Fitting an antibody to a surface of lysines and hydrophobic side chains

A protein surface that mixes hydrophobic side chains with lysines makes competing demands on a binder. Nonpolar groups gain from being covered, whereas charged groups pay for any water they lose unless they receive a suitable partner. This was the problem posed by a patch of helix and strand on an acylphosphatase from Alphaproteobacteria, and the binder was an antibody Fv. All structures and effects on binding described here were computed, and none was measured.

The target sequence was: MISDITTFSIEVKGRVQGVGYRAWVEKTAKNFDLVGWVMNCEDKSVRIKISGKKKNIKMFLIECYKGPIFSNVQDVKANETSFKKFKGFEIRF

The starting antibody was: VH: QVQLKESGPGLVQPSQTLSLTCTVSGFPDVLSKDNWVRQATGRGLEWMGGVDFFDDTVYNSALKSRLTITRDTSKSQVFLKMHSLQSEDTATYYCARATFIGAFLYYLTDAWGQGTTVTVSS VL: DIQMTQSPASLSASLGETVTIECRASEDIKGRVAWYQQKPGKSPQLLIYNAKTLKTGVPSRFSGSGSGTQYSLKINSLQSEDVASYFCQHTYNERLTFGGGTKLELK

The two are predicted to dock like this:
């Protein structure tokens, strides 16, 4: 097992629903060779689960503060979790 | 609240390798960096380098050739190793946390250790 | 590395005077400057961040200004407890370099 591969759970708060954020996350995750999923939550946050190389996850986390043009990201909270394997990146509803 | 405490030898000999430990307690933050900063007596603060949760390191270009900063896999300790000590390396060594404020893309250093004094004997 | 050039290196002033310390960055740092006070034998203490924002608890006689590459720390109505060394630091990226420092003394 390569020690640089891991899984993160991420919560994004702000004006992040209804602004194309999940589609932007999918595109960004694929650009960094990351797999997992993204979904909107009832509390208006966006939840992300992501697996891949640690360095790519770091770059992805920094990008999560940017988001698409109509978003306004206020906070990104991230925690490393047990490794979980995913086949691709999906938007969950 | 983050608390940092430096520990290590107070006296070392020239040409030896300095090894310091920073013990970090408080709330983890994966994009923040824990840094080493030193200050020779009567001199200014010199940022030495830092490391984050992802083991990404940055080093002061002037020190890079002899400096290694690492952290414990448990994420509670940060280490400094510096080779080829000379008398000019006599200083107080601080560790400090630079919190990444991602919404505004800047760092805020709001926690410092008390410092540990290292004397390189002649 | 972004270089921070701080002046003056030392400064002597009387109680009640206004003093100004300058800091120049080698490139545009978008207002990402912090200022620290350090009293003898103590760790540095944050005074100001983002060029102009006072940390909670810092006396209002301290103020910061500047933009681009040029920044200043001002101390109005100097008090005896303000005798210390002062440092600027850029916070623009992860290579958090300091200015050379200013030692402030009473006349």
């Amino acid at each position: 097992m390569i020690s640089d591969i891991t899984t993160f759970s991420i919560e994004v708060k702000g004006r992040v629903q209804g602004v194309g954020y999940r589609a932007w996350v999918e595109k960004t995750a694929k650009n960094f060779d990351l797999v997992g999923w993204v979904m909107n939550c009832e509390d208006k946050s966006v939840r992300i689960k992501i697996s891949g190389k640690k360095k790519n996850i770091k770059m992805f986390l920094i990008e999560c503060y940017k988001g698409p043009i109509f978003s306004n990201v206020q906070d990104v909270k991230a925690n490393e979790t047990s490794f979980k394997k995913f086949k691709g990146f999906e938007i969950r509803f | 609240q983050v608390q940092l405490k430096e520990s290590g030898p107070g006296l070392v000999q020239p040409s030896q390798t300095l090894s310091l430990t920073c013990t970090v307690s408080g709330f983890p933050d994966v994009l923040s960096k824990d840094n080493w900063v030193r200050q020779a007596t009567g001199r200014g603060l010199e940022w030495m380098g830092g490391v984050d949760f992802f083991d990404d390191t940055v080093y002061n270009s002037a020190l890079k050739s002899r400096l290694t900063i690492t952290r414990d896999t448990s994420k509670s300790q940060v280490f400094l190793k510096m080779h080829s000590l000379q008398s000019e390396d006599t200083a107080t060594y601080y560790c400090a946390r630079a919190t990444f404020i991602g919404a505004f893309l800047y760092y805020l250093t709001d926690a410092w250790g008390q410092g540990t004094t290292v004397t390189v004997s002649s | 590395d972004i270089q921070m050039t701080q002046s003056p290196a030392s400064l002597s002033a009387s109680l009640g005077e206004t003093v100004t310390i300058e800091c120049r960055a080698s490139e545009d740092i978008k207002g990402r400057v912090a200022w620290y006070q350090q009293k003898p034998g103590k760790s540095p203490q944050l005074l100001i961040y983002n060029a102009k924002t006072l940390k909670t608890g810092v006396p209002s006689r301290f103020s910061g200004s500047g933009s681009g590459t040029q920044y200043s720390l001002k101390i109005n109505s100097l008090q005896s407890e303000d005798v210390a060394s002062y440092f600027c630091q850029h916070t623009y990226n992860e290579r958090l370099t300091f200015g050379g420092g200013t030692k402030l003394e009473l006349k």

Residues are numbered sequentially along each chain, and those of the antibody are marked heavy or light. In the starting model, heavy L31 of CDR-H1 lay against target L61 and I62. CDR-H2 supplied heavy F53 and F54 to the region around target F8, and heavy D52 and D56 to target K58. Two like-charge pairs were also present, heavy K33 near target K58 and framework residue heavy R71 near target K54. Each variant was made from, and compared with, the best design up to that point, called the parent sequence.

The first variant carried heavy G102S in CDR-H3, where the glycine just grazed target Y65. It was predicted to bind much more weakly. No reliable pose emerged, and so slight an original contact does not explain the loss. The loop may have needed a backbone conformation, or a close approach, that glycine permits.

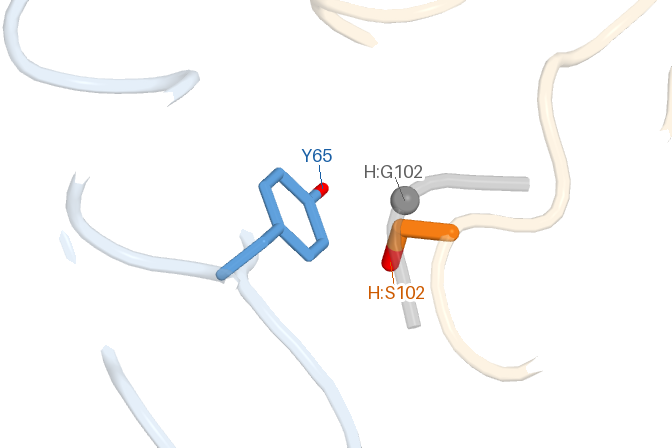
Heavy G102S is shown near target Y65, with the old side chain in gray, the new one in orange and target residues in blue. The close-ups each come from a single predicted structure, whose polar contacts are dashed; the description keeps to bonds found in a majority of the models.

Heavy F54Y added a hydroxyl to a ring that rested against target F8, K54, I57, K58 and L61. Predicted affinity was far lower, and the antibody could not be placed with confidence. The ring's surroundings were largely hydrocarbon, counting the lysine stems, and probably offered a hydroxyl neither room nor a hydrogen-bonding partner.

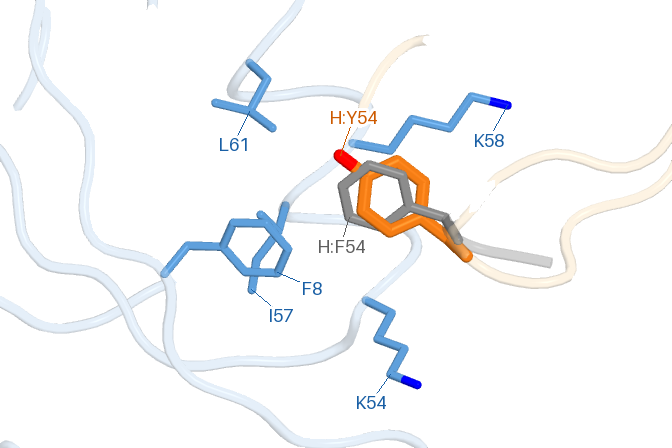
Heavy F54Y is shown among target F8, K54, I57, K58 and L61.

Heavy D52K reversed the charge of a residue that formed a salt bridge with target K58. The variant was a much poorer predicted binder, with no well-defined complex. A longer, positive side chain presumably disrupted both the geometry and the attraction of that pair.

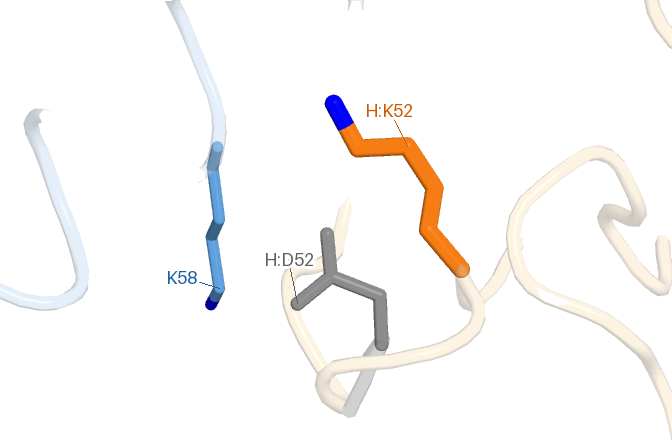
Heavy D52K is shown beside target K58.

Heavy D56T replaced the other aspartate, which both leaned on target K58 and formed a salt bridge with it. Predicted affinity was essentially unchanged. Threonine kept the packing without the bridge, while heavy L31 gained contact with target Y65 and heavy L105 with target K66. Either this bridge mattered little or the new contacts offset its loss. The parent sequence was retained.

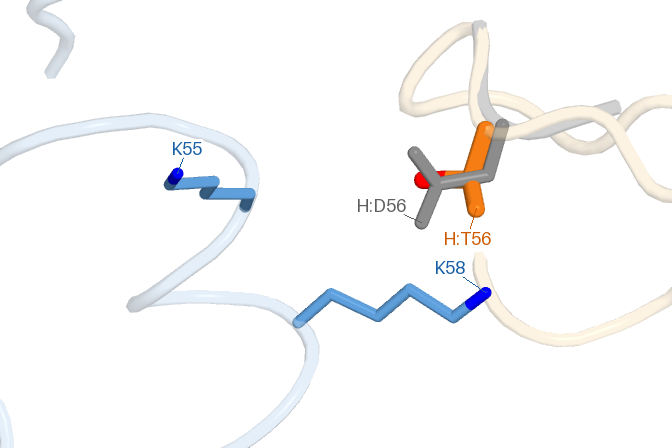
Heavy D56T is shown with target K55 and K58.

The next variant combined heavy L31E, at the leucine covering target L61 and I62, with heavy F54Y, at the ring beside target F8 and L61. It was expected to be a far weaker binder, and its placement was uncertain. A carboxylate is an unlikely match for aliphatic neighbors, but F54Y alone had produced a similar result, so the effect of L31E could not be separated.

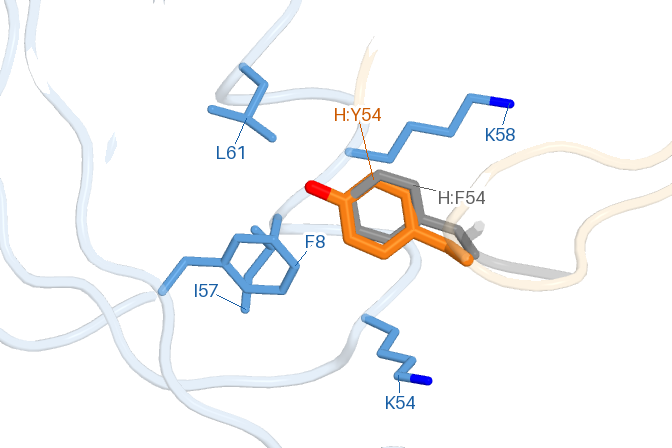
Heavy F54Y is shown with target F8, K54, I57, K58 and L61, with the variant laid onto the earlier design's pose.

Heavy F54H put an imidazole in place of the phenyl ring lying among target F8, K54, I57, K58 and L61. This substitution was expected to hurt greatly, and it yielded no dependable pose. Since histidine is smaller than phenylalanine, excess bulk could not account for both ring replacements. Added polarity was the likelier common cause.

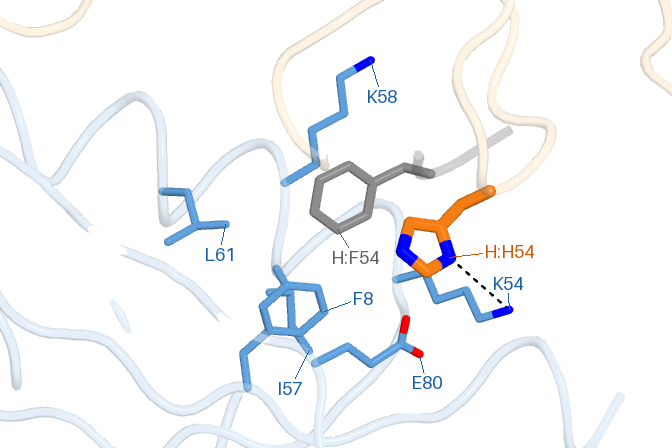
Heavy F54H is shown among target F8, K54, I57, K58, L61 and E80.

Heavy L105M altered a CDR-H3 leucine that had no consistent contact with the target. The variant was predicted to bind more tightly. Methionine settled against target K66, probably because its unbranched, flexible chain could reach surface that leucine met less readily. This variant became the parent sequence.

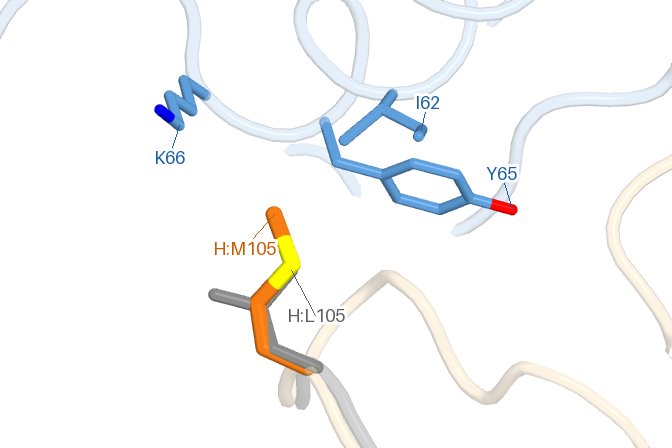
Heavy L105M is shown with target I62, Y65 and K66.

Heavy D56P removed the aspartate's packing group and charge from beside target K58. Predicted affinity was lower. Proline made no lasting contact, and heavy M105 left target K66. Elsewhere, heavy D55 took up a salt bridge with target K58, heavy F27 met target K77, heavy F53 met target K54, and heavy R71 moved away from that lysine. These apparent gains did not compensate. Given that threonine had been tolerated, the cost probably came from lost packing or from proline's constraint on the loop.

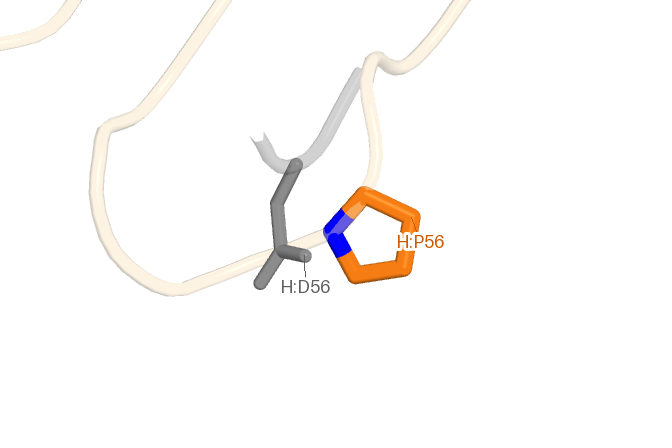
Heavy D56P is shown with the old binder laid onto the new pose, and no target residue is close enough to be drawn.

Heavy D52E lengthened the aspartate paired with target K58 by one methylene group. The result was a far poorer predicted binder that lacked a convincing pose. Negative charge was thus insufficient here. Together with D52K, this suggested that the carboxylate had to sit at the short reach of aspartate.

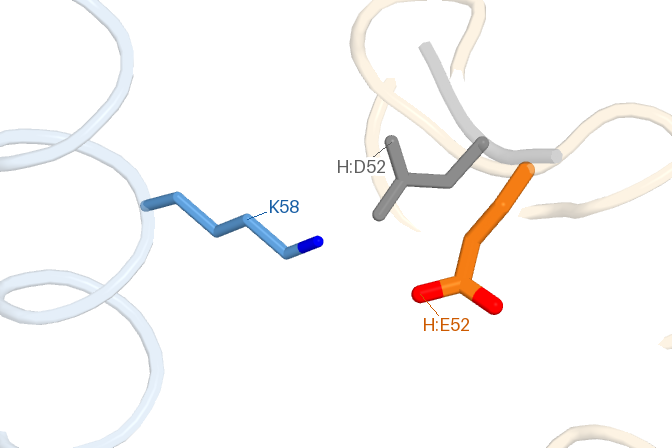
Heavy D52E is shown beside target K58.

Heavy F54K was then paired with heavy D56S. In the parent sequence, the phenylalanine touched target F8, K54, K58 and L61, and the aspartate was bridged to target K58. The combination was predicted to bind far more weakly, and no trustworthy complex formed in the model. Lysine in the hydrophobic patch was the more plausible cause, considering the other heavy F54 variants, although neither substitution was tested alone.

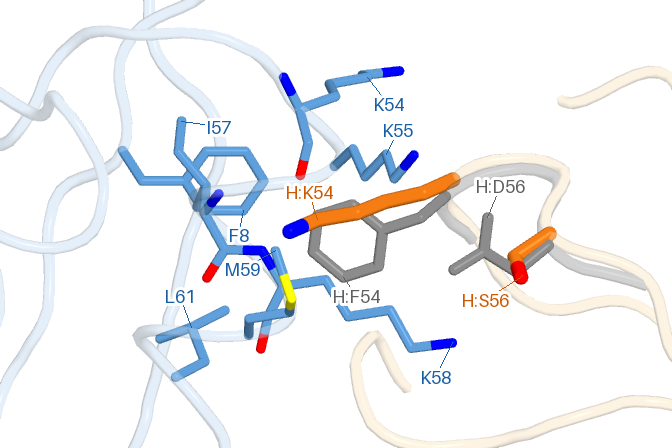
Heavy F54K and D56S are shown with target F8, K54, K55, I57, K58, M59 and L61, with the variant laid onto the earlier design's pose.

Heavy G102D introduced a carboxylate at the glycine that skimmed target Y65. It was expected to hurt severely, and the binding orientation was left unresolved. Neutral serine had fared similarly, so the presence of a side chain seemed a better explanation than its charge.

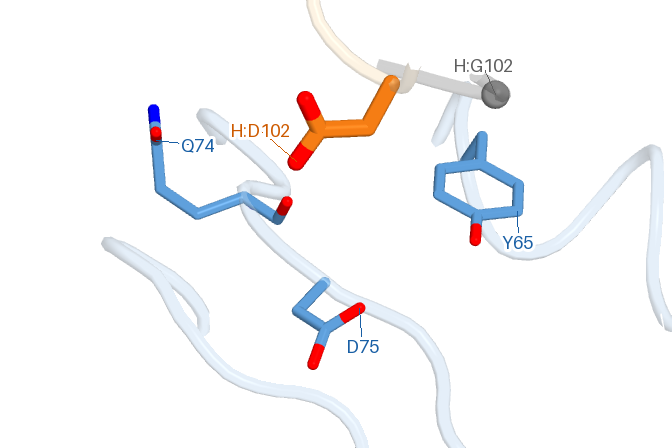
Heavy G102D is shown with target Y65, Q74 and D75, with the variant laid onto the earlier design's pose.

Heavy G102F offered an aromatic ring at the same marginal contact with target Y65. Predicted affinity was again much lower. The ring did lie against target Y65, but the antibody shifted. Heavy L31 exchanged target L61 for Y65, heavy V30 moved onto target L61, and both heavy D56 and K33 drew back from target K58. Making room for the side chain apparently cost more than the new contact returned.

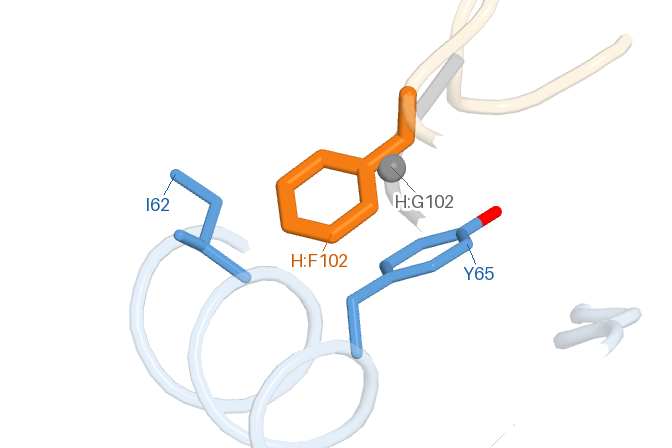
Heavy G102F is shown with target I62 and Y65.

Another variant joined heavy F54K, at the ring contacting target F8, K54, K58 and L61, to heavy G102L, at the glycine near target Y65. It was expected to be a much weaker binder and could not be positioned reliably. Both sites had resisted other replacements, so either substitution might have been responsible.

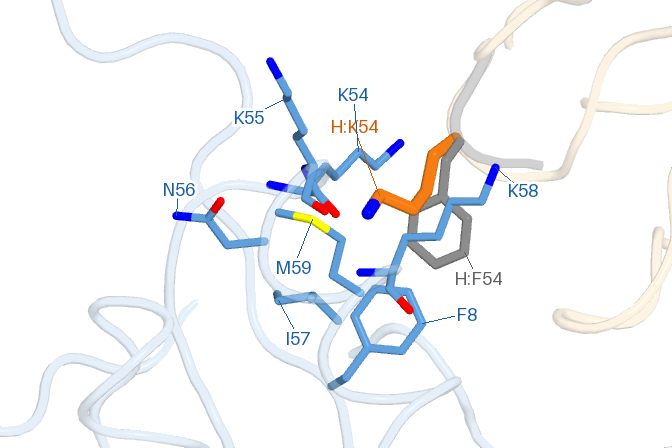
Heavy F54K is shown with target F8, K54, K55, N56, I57, K58 and M59, with the variant laid onto the earlier design's pose.

Heavy F54Y, at that same ring, was next combined with heavy A103G, which trimmed an alanine in faint contact with target Y65, V73 and Q74. The variant was predicted to bind much more weakly, with no credible pose. The tyrosine could have accounted for this by itself, leaving the effect of A103G unknown.

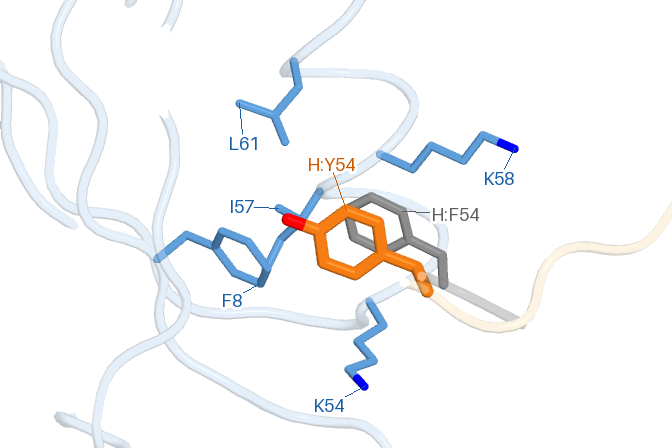
Heavy F54Y is shown with target F8, K54, I57, K58 and L61, with the variant laid onto the earlier design's pose.

Heavy D56K placed a positive charge where aspartate had packed and paired with target K58. Predicted affinity was far lower, and the model gave no firm arrangement of the complex. The contrast with threonine suggested that giving up an attraction here was affordable, whereas facing one lysine with another was not.

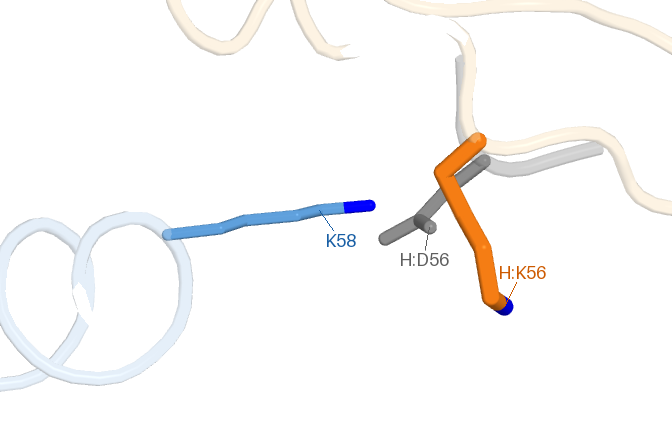
Heavy D56K is shown beside target K58.

Light E94D shortened a CDR-L3 glutamate that only brushed target K58. The substitution was expected to make little difference. Aspartate made no persistent contact, consistent with a peripheral position that contributed little at this stage, and the parent sequence kept its glutamate.

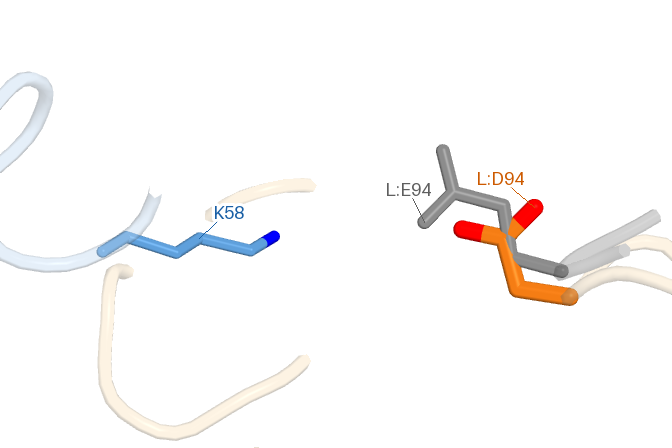
Light E94D is shown near target K58.

Heavy K33R and heavy A103R were introduced together. The lysine had stood close to the like charge of target K58, and the alanine had lightly touched target Y65, V73 and Q74. The variant was a better predicted binder. Heavy R33 remained near target K58, heavy R103 lay against target Q74, and heavy V30 lost a contact with target F8. The longer reach of heavy R103 may have helped, as may the more diffuse charge of heavy R33, but neither was examined separately. Both entered the parent sequence.

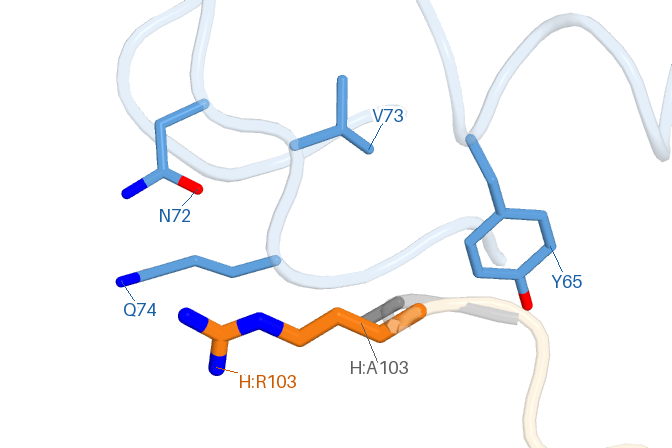
Heavy A103R is shown with target Y65, N72, V73 and Q74.

Heavy F53Y added a hydroxyl to the ring resting on target F8 and E80. The variant was expected to be a stronger binder. Tyrosine preserved that packing and formed a hydrogen bond to target E80, while heavy V30 regained target F8. The same chemical change had been costly at neighboring heavy F54, and the likely difference was that here a carboxylate was available to accept the hydroxyl. The substitution was kept.

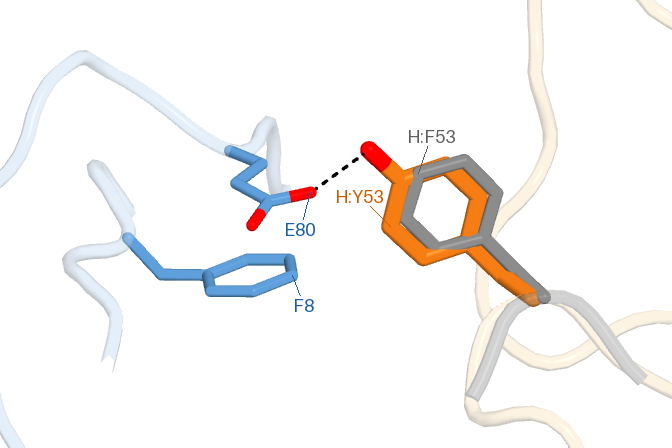
Heavy F53Y is shown with target F8 and E80.

The best design overall carried heavy K33R, F53Y, A103R and L105M, and was predicted to bind much more tightly than the starting antibody. In its confidently modelled interface, heavy M105 now rested on target I62, and light E94 joined heavy D52 and D56 in forming salt bridges with target K58. The like-charge pairs involving heavy R33 and R71 persisted.

Its sequence was: VH: QVQLKESGPGLVQPSQTLSLTCTVSGFPDVLSRDNWVRQATGRGLEWMGGVDYFDDTVYNSALKSRLTITRDTSKSQVFLKMHSLQSEDTATYYCARATFIGRFMYYLTDAWGQGTTVTVSS VL: DIQMTQSPASLSASLGETVTIECRASEDIKGRVAWYQQKPGKSPQLLIYNAKTLKTGVPSRFSGSGSGTQYSLKINSLQSEDVASYFCQHTYNERLTFGGGTKLELK

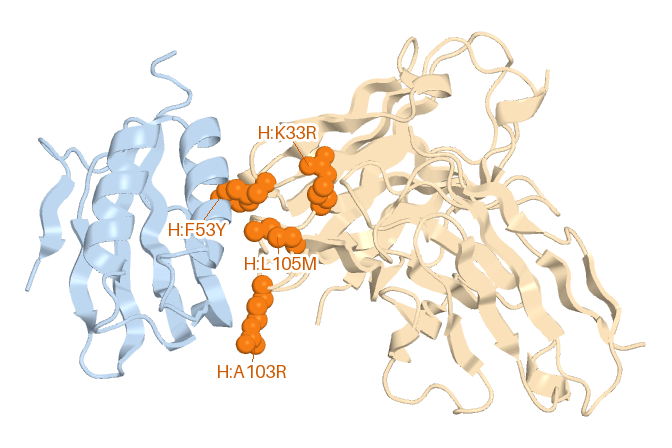
The whole final complex is shown with the target in pale blue, the binder in pale orange and the side chains that differ from the start as orange spheres.

For this target, the predictions favored a nonpolar center with precisely placed polar partners around it. Phenylalanine at heavy 54 covered the patch around target F8 and L61, with heavy V30 and L31 extending the hydrophobic contact across target F8, L61 and I62. Target K58 was best served by aspartate specifically at heavy 52, while heavy 56 accepted aspartate or threonine. At the margins, the models favored tyrosine at heavy 53 for target E80, flexible methionine at heavy 105 near target I62 and K66, and arginines at heavy 33 and 103 as a pair. They argued against polar or charged replacements at heavy 54, longer side chains at heavy 52, lysine or proline at heavy 56, and every side chain tried in place of heavy G102.